The target is a DUF4488 domain-containing protein from Thalassotalea.

Target sequence: MKVNHVILILSLSCISLCGWASNNPFIGTWQLVSGEYVNNKNETITYKSIGIRSQKVIGEKHFSFVTFSQDKFWAAGTGSYQFTNTTYSEKPSMASYPLEGNGVYTFHYEMKNDQWHNSRWHDGKRVEYEIWQKVQ

Starting minibinder: MSEEKKRALEVAREQLKIFDANEVASFFERYGVGHGLGDYLSKYLTEEELEEVAREILEERER

Backbone model:
Amino acid sequence: MKVNHVILILSLSCISLCGWASNNPFIGTWQLVSGEYVNNKNETITYKSIGIRSQKVIGEKHFSFVTFSQDKFWAAGTGSYQFTNTTYSEKPSMASYPLEGNGVYTFHYEMKNDQWHNSRWHDGKRVEYEIWQKVQ
Amino acid sequence: MSEEKKRALEVAREQLKIFDANEVASFFERYGVGHGLGDYLSKYLTEEELEEVAREILEERER
């Protein structure tokens, strides 16, 4: 009597469905709402003050972004990304600027009120902060 | 000067050529902006070096 095979099949099916269905909040098209960074003089510069506009498109495994400053092209890139419950990391593979080795950009993130909040930290100091809104 | 710094200066010159005079004059405020471009430039170039590139471009436009 081999009842164990039926139980095993049902268990695998449940695991597969639960594991893949609900875990990627990043997929979509995102518009930059606001941001700021700390320059090399330790001054906070708002993205608004320098006319930054940016859009990010995120698929299952890859990201792409384009950024303009005062309606002029500034930068674009695409590559792979990974995330945890608290971090979002990008590894560009193609960009408008030189890429060096296996450089990875890691942000701490929080999803709040349907907005994606990203921060980057250096030696315990926040050096970059961004808010993104998903585009309909 | 290092090959990395030479390359970074060329990237900065290319980017600054598409800006108008006011945008070039305020270039250092964009230092560190944009996913990786600003980080790349800031790794190899000082603010003074970026200001010199902007000044050279403005002088070239006056010729």

All structures and binding changes here are computed predictions, not measurements.

Problem: The first trial pairs Q15K, in the binder's first helix, with V33Y, in the loop after its second. What happens?

Solution: The pair is predicted to strengthen binding and becomes the parent, the design to beat. Like the glutamine before it, Lys15 lies against target Trp74 and hydrogen-bonds to the backbone of Phe73 and Trp74. Val33 touched target Tyr37, Tyr47, Ile50 and Ile52, whereas the larger, polar-tipped Tyr33 meets Tyr37, Asn39 and Asn40, hydrogen-bonding to the last. Neither replacement can be credited alone.

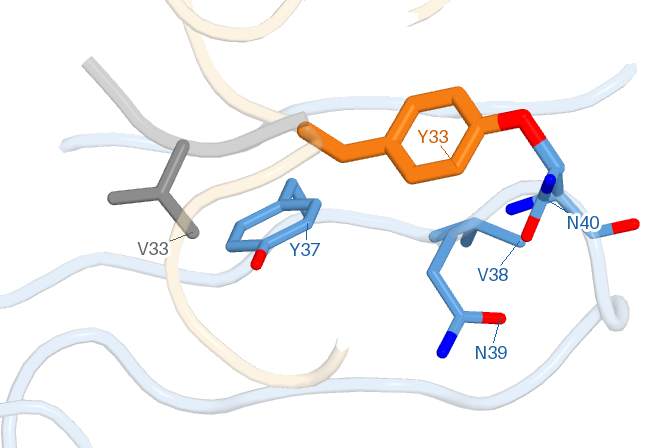
V33Y superimposed near target Tyr37, Asn39 and Asn40, with the old side chain gray, the new orange and target residues blue. Throughout, dashed lines are the polar contacts of just the one model drawn; the text counts only contacts that most of the models share.

Problem: How does Y31E, in the binder's second helix, compare?

Solution: It scores below the parent. Tyr31 rests on target Ser69 and Trp74, while Glu31 instead hydrogen-bonds to target Asn40. That bond apparently does not repay the loss of a broad aromatic surface.

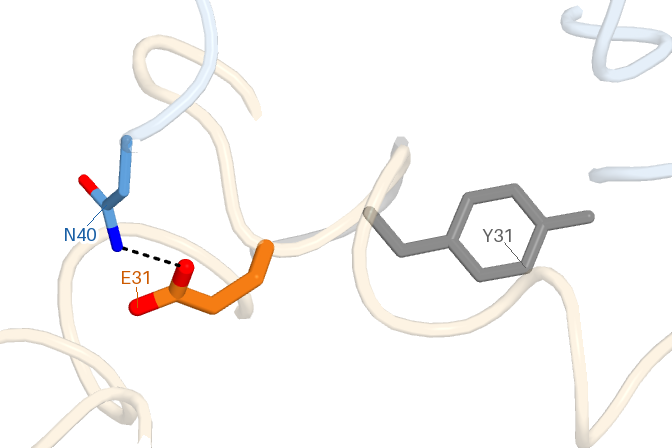
Y31E superimposed beside target Asn40.

Problem: What does H35R do in the loop before the binder's third helix?

Solution: It is predicted to weaken binding. Arg35 keeps the histidine's packing with target Tyr105 and Phe107 and adds salt bridges to Glu90, Glu128 and Glu130. However, it also approaches target Lys56, and repulsion between these positive charges may outweigh the gains.

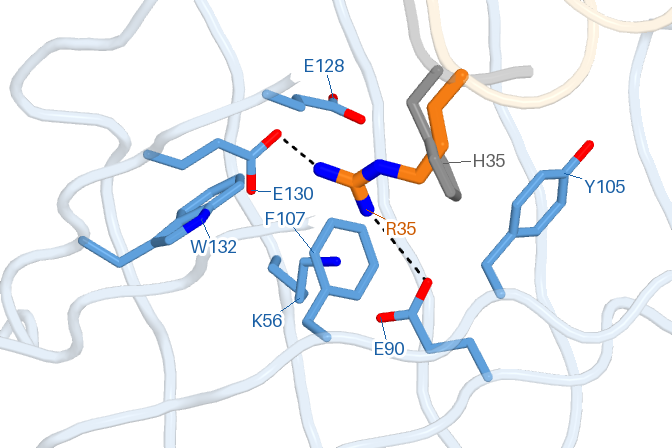
H35R among target Lys56, Glu90, Tyr105, Phe107, Glu128 and Glu130.

Problem: What follows from L37F in the binder's third helix?

Solution: The replacement is predicted to stabilize the complex and is carried forward. Leu37 touches target Trp74 and Tyr97, and Phe37 reaches Ala75 as well. A flat, nonpolar ring probably fills this aromatic patch more completely.

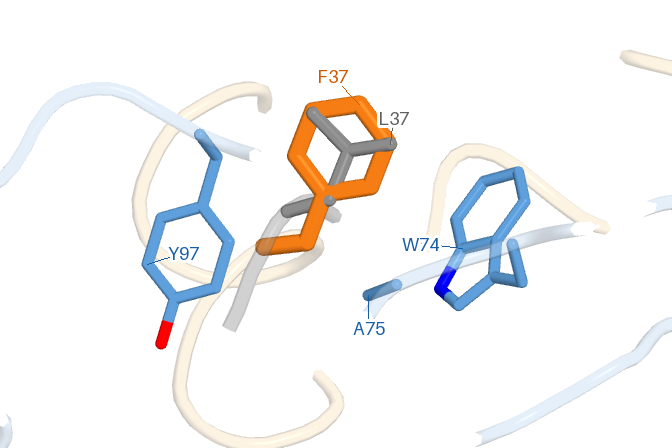
L37F beside target Trp74, Ala75 and Tyr97.

Problem: How does R30M, in the second helix, fare together with F37L?

Solution: The pair scores below the parent. Arg30 lies against target Ile50 and Gln70, while Met30 covers Ile50, Ile52, Ser69 and Trp74. Leu37 gives up target Ala75, and binder Asp39 loses its salt bridge to target Arg120. Undoing the previous gain could explain the result, so methionine's own effect remains unknown.

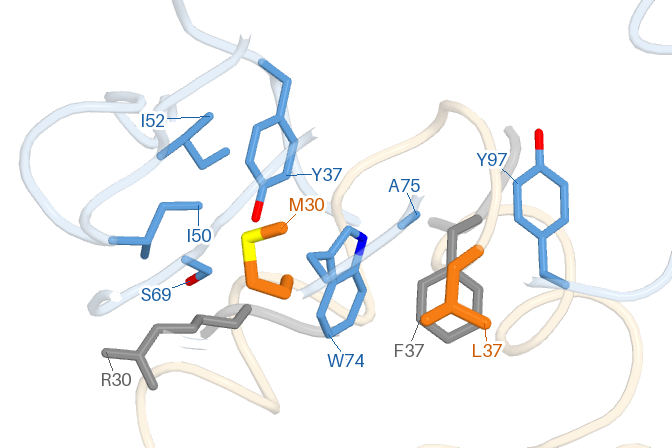
R30M and F37L near target Ile50, Ile52, Ser69, Trp74, Ala75 and Tyr97.

Problem: What is the effect of V11S in the first helix?

Solution: Binding is predicted to weaken. Val11 sits against target Pro98, which Ser11 only grazes. Proline's nonpolar ring likely suits valine's methyl groups better than a small polar side chain.

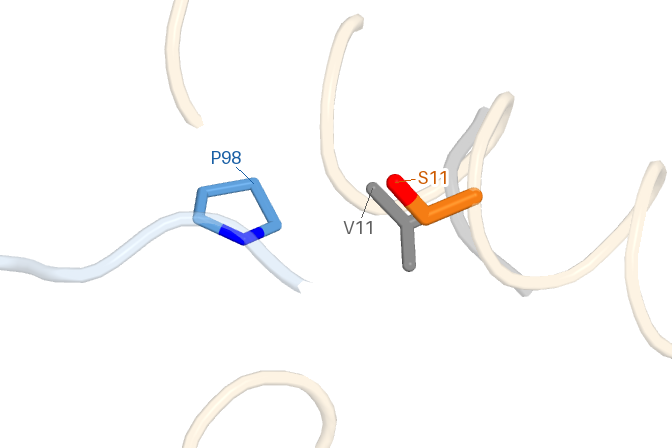
V11S beside target Pro98.

Problem: The next trial makes D20S, in the loop between the first two helices. How does it compare?

Solution: The replacement is predicted to be damaging. Asp20 forms a salt bridge with target Lys72, whereas the neutral Ser20 has no lasting contact with the target. Losing that charge pair is the likely cost.

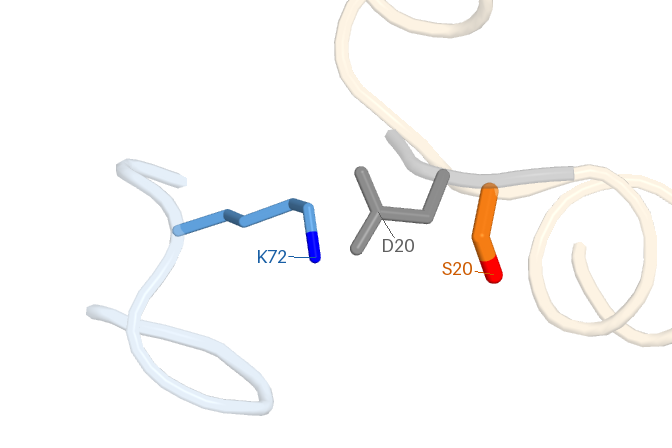
D20S near target Lys72.

Problem: What does R30I do in the second helix?

Solution: It is predicted to be advantageous and joins the parent. Ile30 keeps the arginine's contact with target Ile50 and exchanges Gln70 for Ser69 and Trp74. Binder Ser26 now hydrogen-bonds to target Gln70, and binder Ile18 and Glu23 gain contacts with target Lys72. A compact hydrophobic side chain seems well matched to the surface between the target's isoleucine and tryptophan.

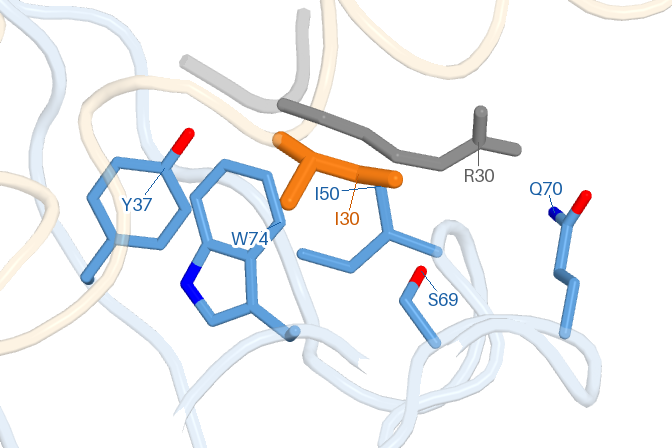
R30I among target Ile50, Ser69, Gln70 and Trp74.

Problem: How does the third helix respond to Y40V?

Solution: The variant scores far below the parent. Tyr40 spans target Pro98 and Glu100, but with valine the complex cannot be modelled reliably, so its new contacts are unknown. A short, branched side chain probably cannot cover the same surface.

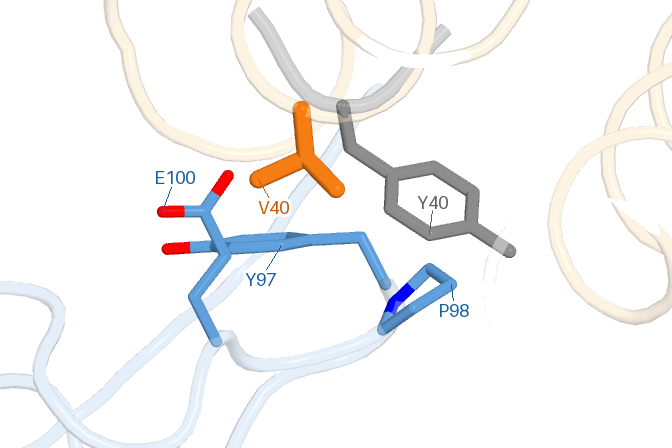
Y40V near target Tyr97, Pro98 and Glu100.

Problem: What comes of I18V in the first helix?

Solution: It is predicted to destabilize the complex. Ile18 leans on target Lys72 and makes a backbone hydrogen bond with it, while Val18 scarcely reaches that residue. Even one carbon less appears to loosen the fit.

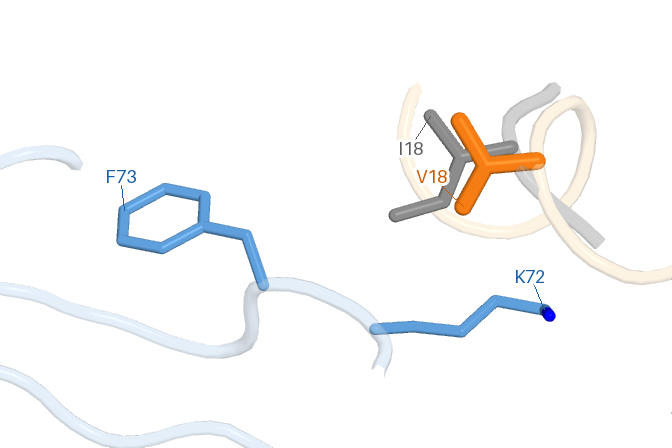
I18V near target Lys72 and Phe73.

Problem: How does D39W, in the third helix, compare?

Solution: It is predicted to weaken binding greatly. The salt bridge from Asp39 to target Arg120 gives way to tryptophan packing on target Tyr105. Binder His35 also loses its packing with both target residues. The bulky ring probably disturbs its neighbour besides removing a useful charge.

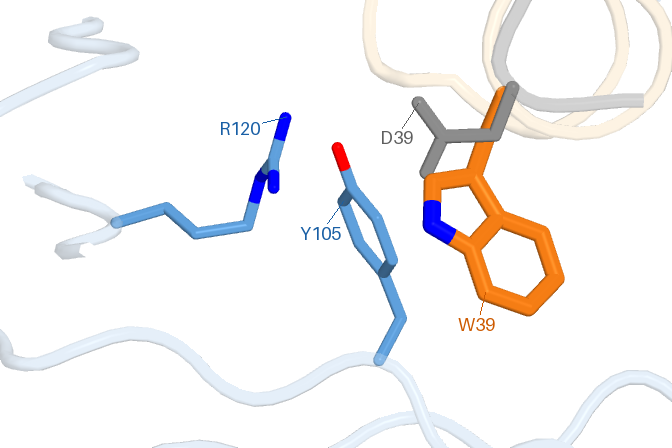
D39W beside target Tyr105 and Arg120.

Problem: What happens with Y40K in the third helix?

Solution: This is predicted to be severely damaging. Lysine could in principle pair with target Glu100, but no dependable binding arrangement emerges. Taken with valine, it suggests that tyrosine's ring against target Pro98 and Glu100 supplies something that neither a small hydrophobe nor a positive charge can.

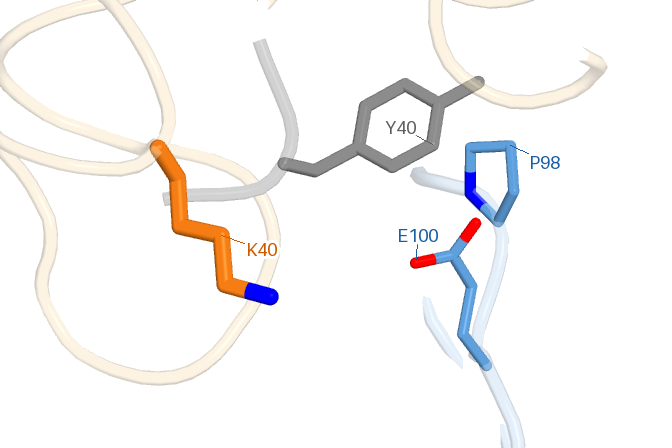
Y40K in an overlay with target Pro98 and Glu100.

Problem: This trial combines E23L and F27Y in the second helix. What results?

Solution: The pair scores far below the parent. Glu23 forms a salt bridge with target Lys72, and Phe27 rests on target Trp74. Leucine removes the charge, and tyrosine adds a hydroxyl to a nonpolar contact. Either could be responsible, and the variant's placement is too uncertain to show new contacts.

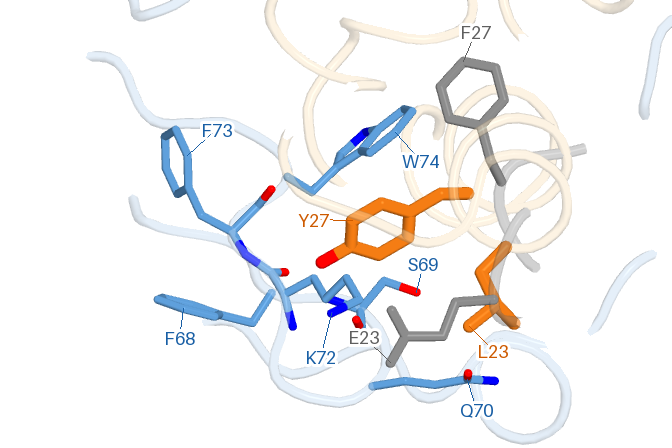
E23L and F27Y in an overlay with target Gln70, Lys72 and Trp74.

Problem: How do E29R in the second helix and F37W in the third fare together?

Solution: They are predicted to destabilize the complex strongly. Arg29 retains the glutamate's contacts with target Tyr37 and Ile50 and adds a hydrogen bond to Ser49. Trp37 hydrogen-bonds to the backbone of target Trp74 and reaches Ser96 and Pro98, but leaves Ala75. Meanwhile binder Val11 loses target Pro98. The larger ring may crowd this patch, though its effect cannot be separated from the arginine's.

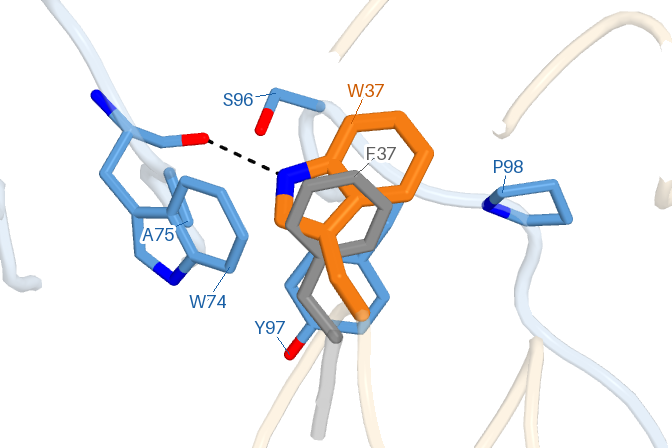
F37W among target Trp74, Ala75, Ser96, Tyr97 and Pro98.

Problem: What does V24I do in the second helix?

Solution: It is predicted to strengthen binding and enters the parent. Neither side chain touches the target consistently, so the contacts do not explain the gain. Better packing within the binder is one possibility.

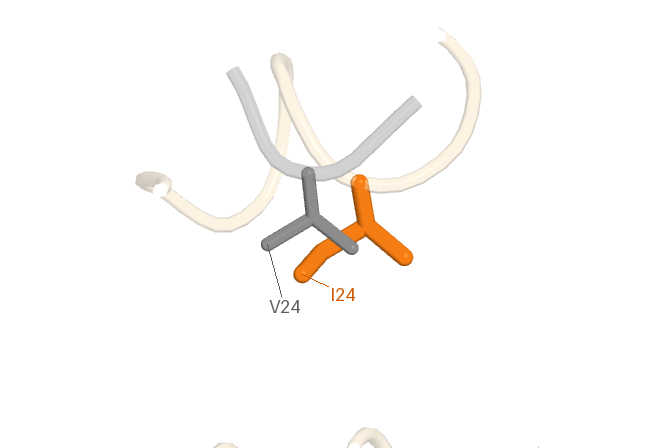
V24I, with no target residue close enough to be drawn.

Problem: What follows when I18M, in the first helix, accompanies G34D, in the loop after the second?

Solution: The variant scores far below the parent. Met18 moves to target Phe73, abandoning the isoleucine's packing and backbone hydrogen bond with Lys72. Gly34 just brushes target Arg120 and Glu128, and Asp34 finds no steady partner. Binder Tyr33 also loses target Thr67 and Trp74. This trial alone cannot divide the cost.

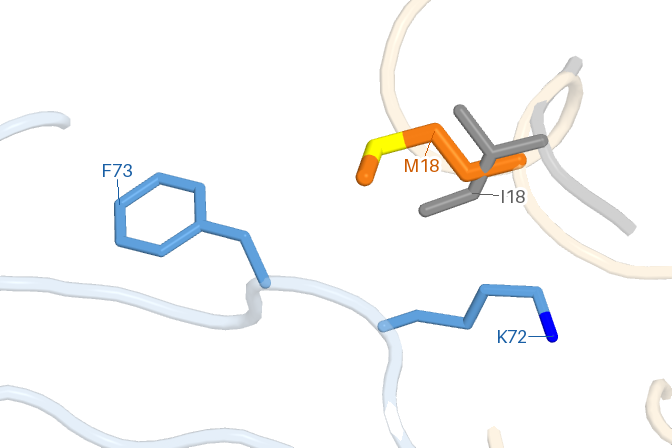
I18M near target Lys72 and Phe73.

Problem: How does G34D fare by itself?

Solution: It is predicted to be damaging, though less so than the pair, which suggests that Met18 adds its own penalty. Asp34 only skims target Trp74, and binder Tyr33 again loses target Thr67. Glycine may permit a loop shape that aspartate strains, and a negative charge may be unwelcome near target Glu128.

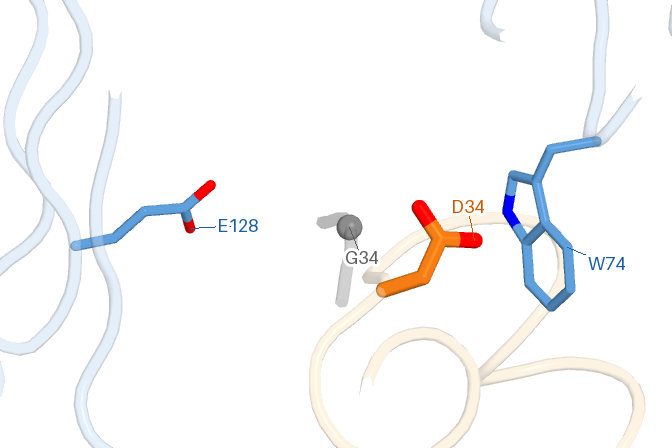
G34D near target Trp74 and Glu128.

Problem: What is the outcome of G36H with Y44R, both in the third helix?

Solution: Predicted binding weakens. Gly36 lightly touches target Tyr97 and Tyr105, while His36 lies against Phe65. Arg44 swaps the tyrosine's packing and hydrogen bond with target Glu100 for a salt bridge. Binder His35 loses its hydrogen bond to target Glu90. Added bulk at 36 or the lost ring at 44 could be the cause.

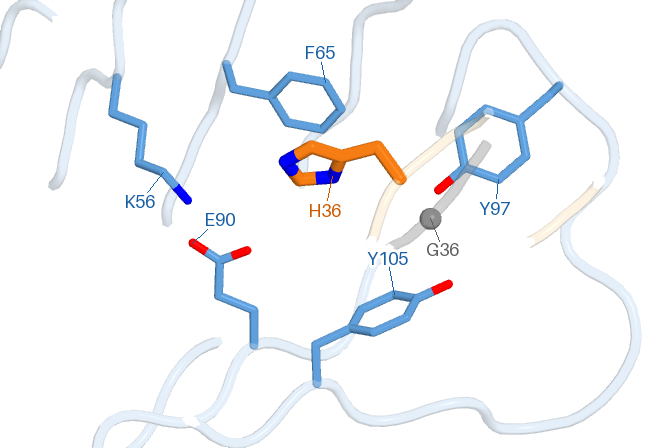
G36H near target Phe65, Glu90, Tyr97 and Tyr105.

Problem: How does Y31V, in the second helix, compare?

Solution: It scores below the parent. In this parent Tyr31 hydrogen-bonds to target Asn40, whereas Val31 merely grazes target Trp74. Binder Tyr33 also loses target Ile52, Thr67 and Trp74. Since glutamate bonded to Asn40 and still fell short, the ring itself probably matters, perhaps by supporting the adjacent loop.

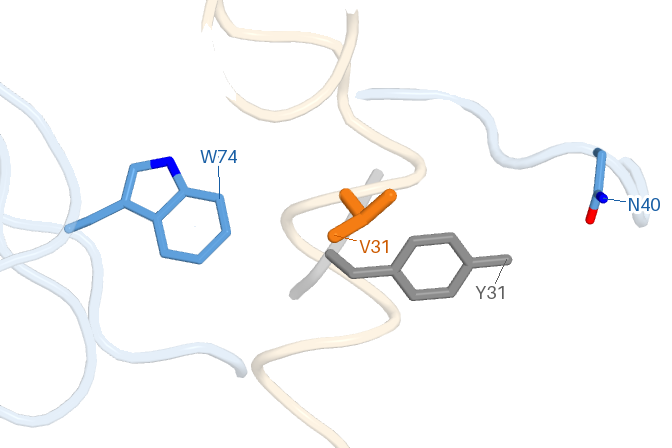
Y31V near target Asn40 and Trp74.

The best design carries Q15K, V24I, R30I, V33Y and L37F. It scores far above the start, and its interface is modelled with confidence.

Final sequence: MSEEKKRALEVAREKLKIFDANEIASFFEIYGYGHGFGDYLSKYLTEEELEEVAREILEERER

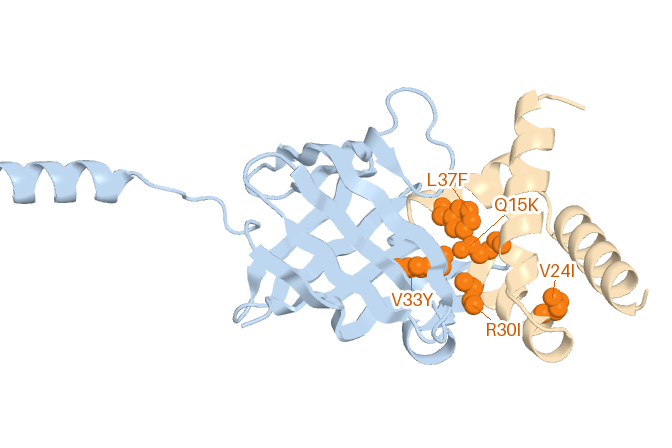
The final complex, with the target pale blue, the binder pale orange and side chains that differ from the start as orange spheres.

The predictions favor a binder that surrounds target Trp74 with close-fitting, largely hydrophobic side chains: Phe27, Ile30, Tyr33 and Phe37, alongside Lys15. In this design Tyr33 also reaches target Tyr37, Tyr47, Ile52 and Thr67. Target Pro98 is best served by binder Val11 and especially Tyr40, and target Lys72 by the packing of binder Ile18 and acidic residues at 20 and 23. Binder Asp39 supplies the negative charge for target Arg120, while His35 hydrogen-bonds to target Glu90 and Glu128. Tyrosine is preferred at binder position 31, glycine at 34 and isoleucine at 24.

The predictions argue against shrinking the binder's side chains at 11, 18, 31 or 40, removing the acids at 20 or 39, and placing arginine at 35 or aspartate at 34. Tryptophan at 37 and histidine at 36 are suspect, though each appears only with another replacement. Additional salt bridges or larger rings do not by themselves improve predicted binding, and seem unable to make up for a disturbed fit.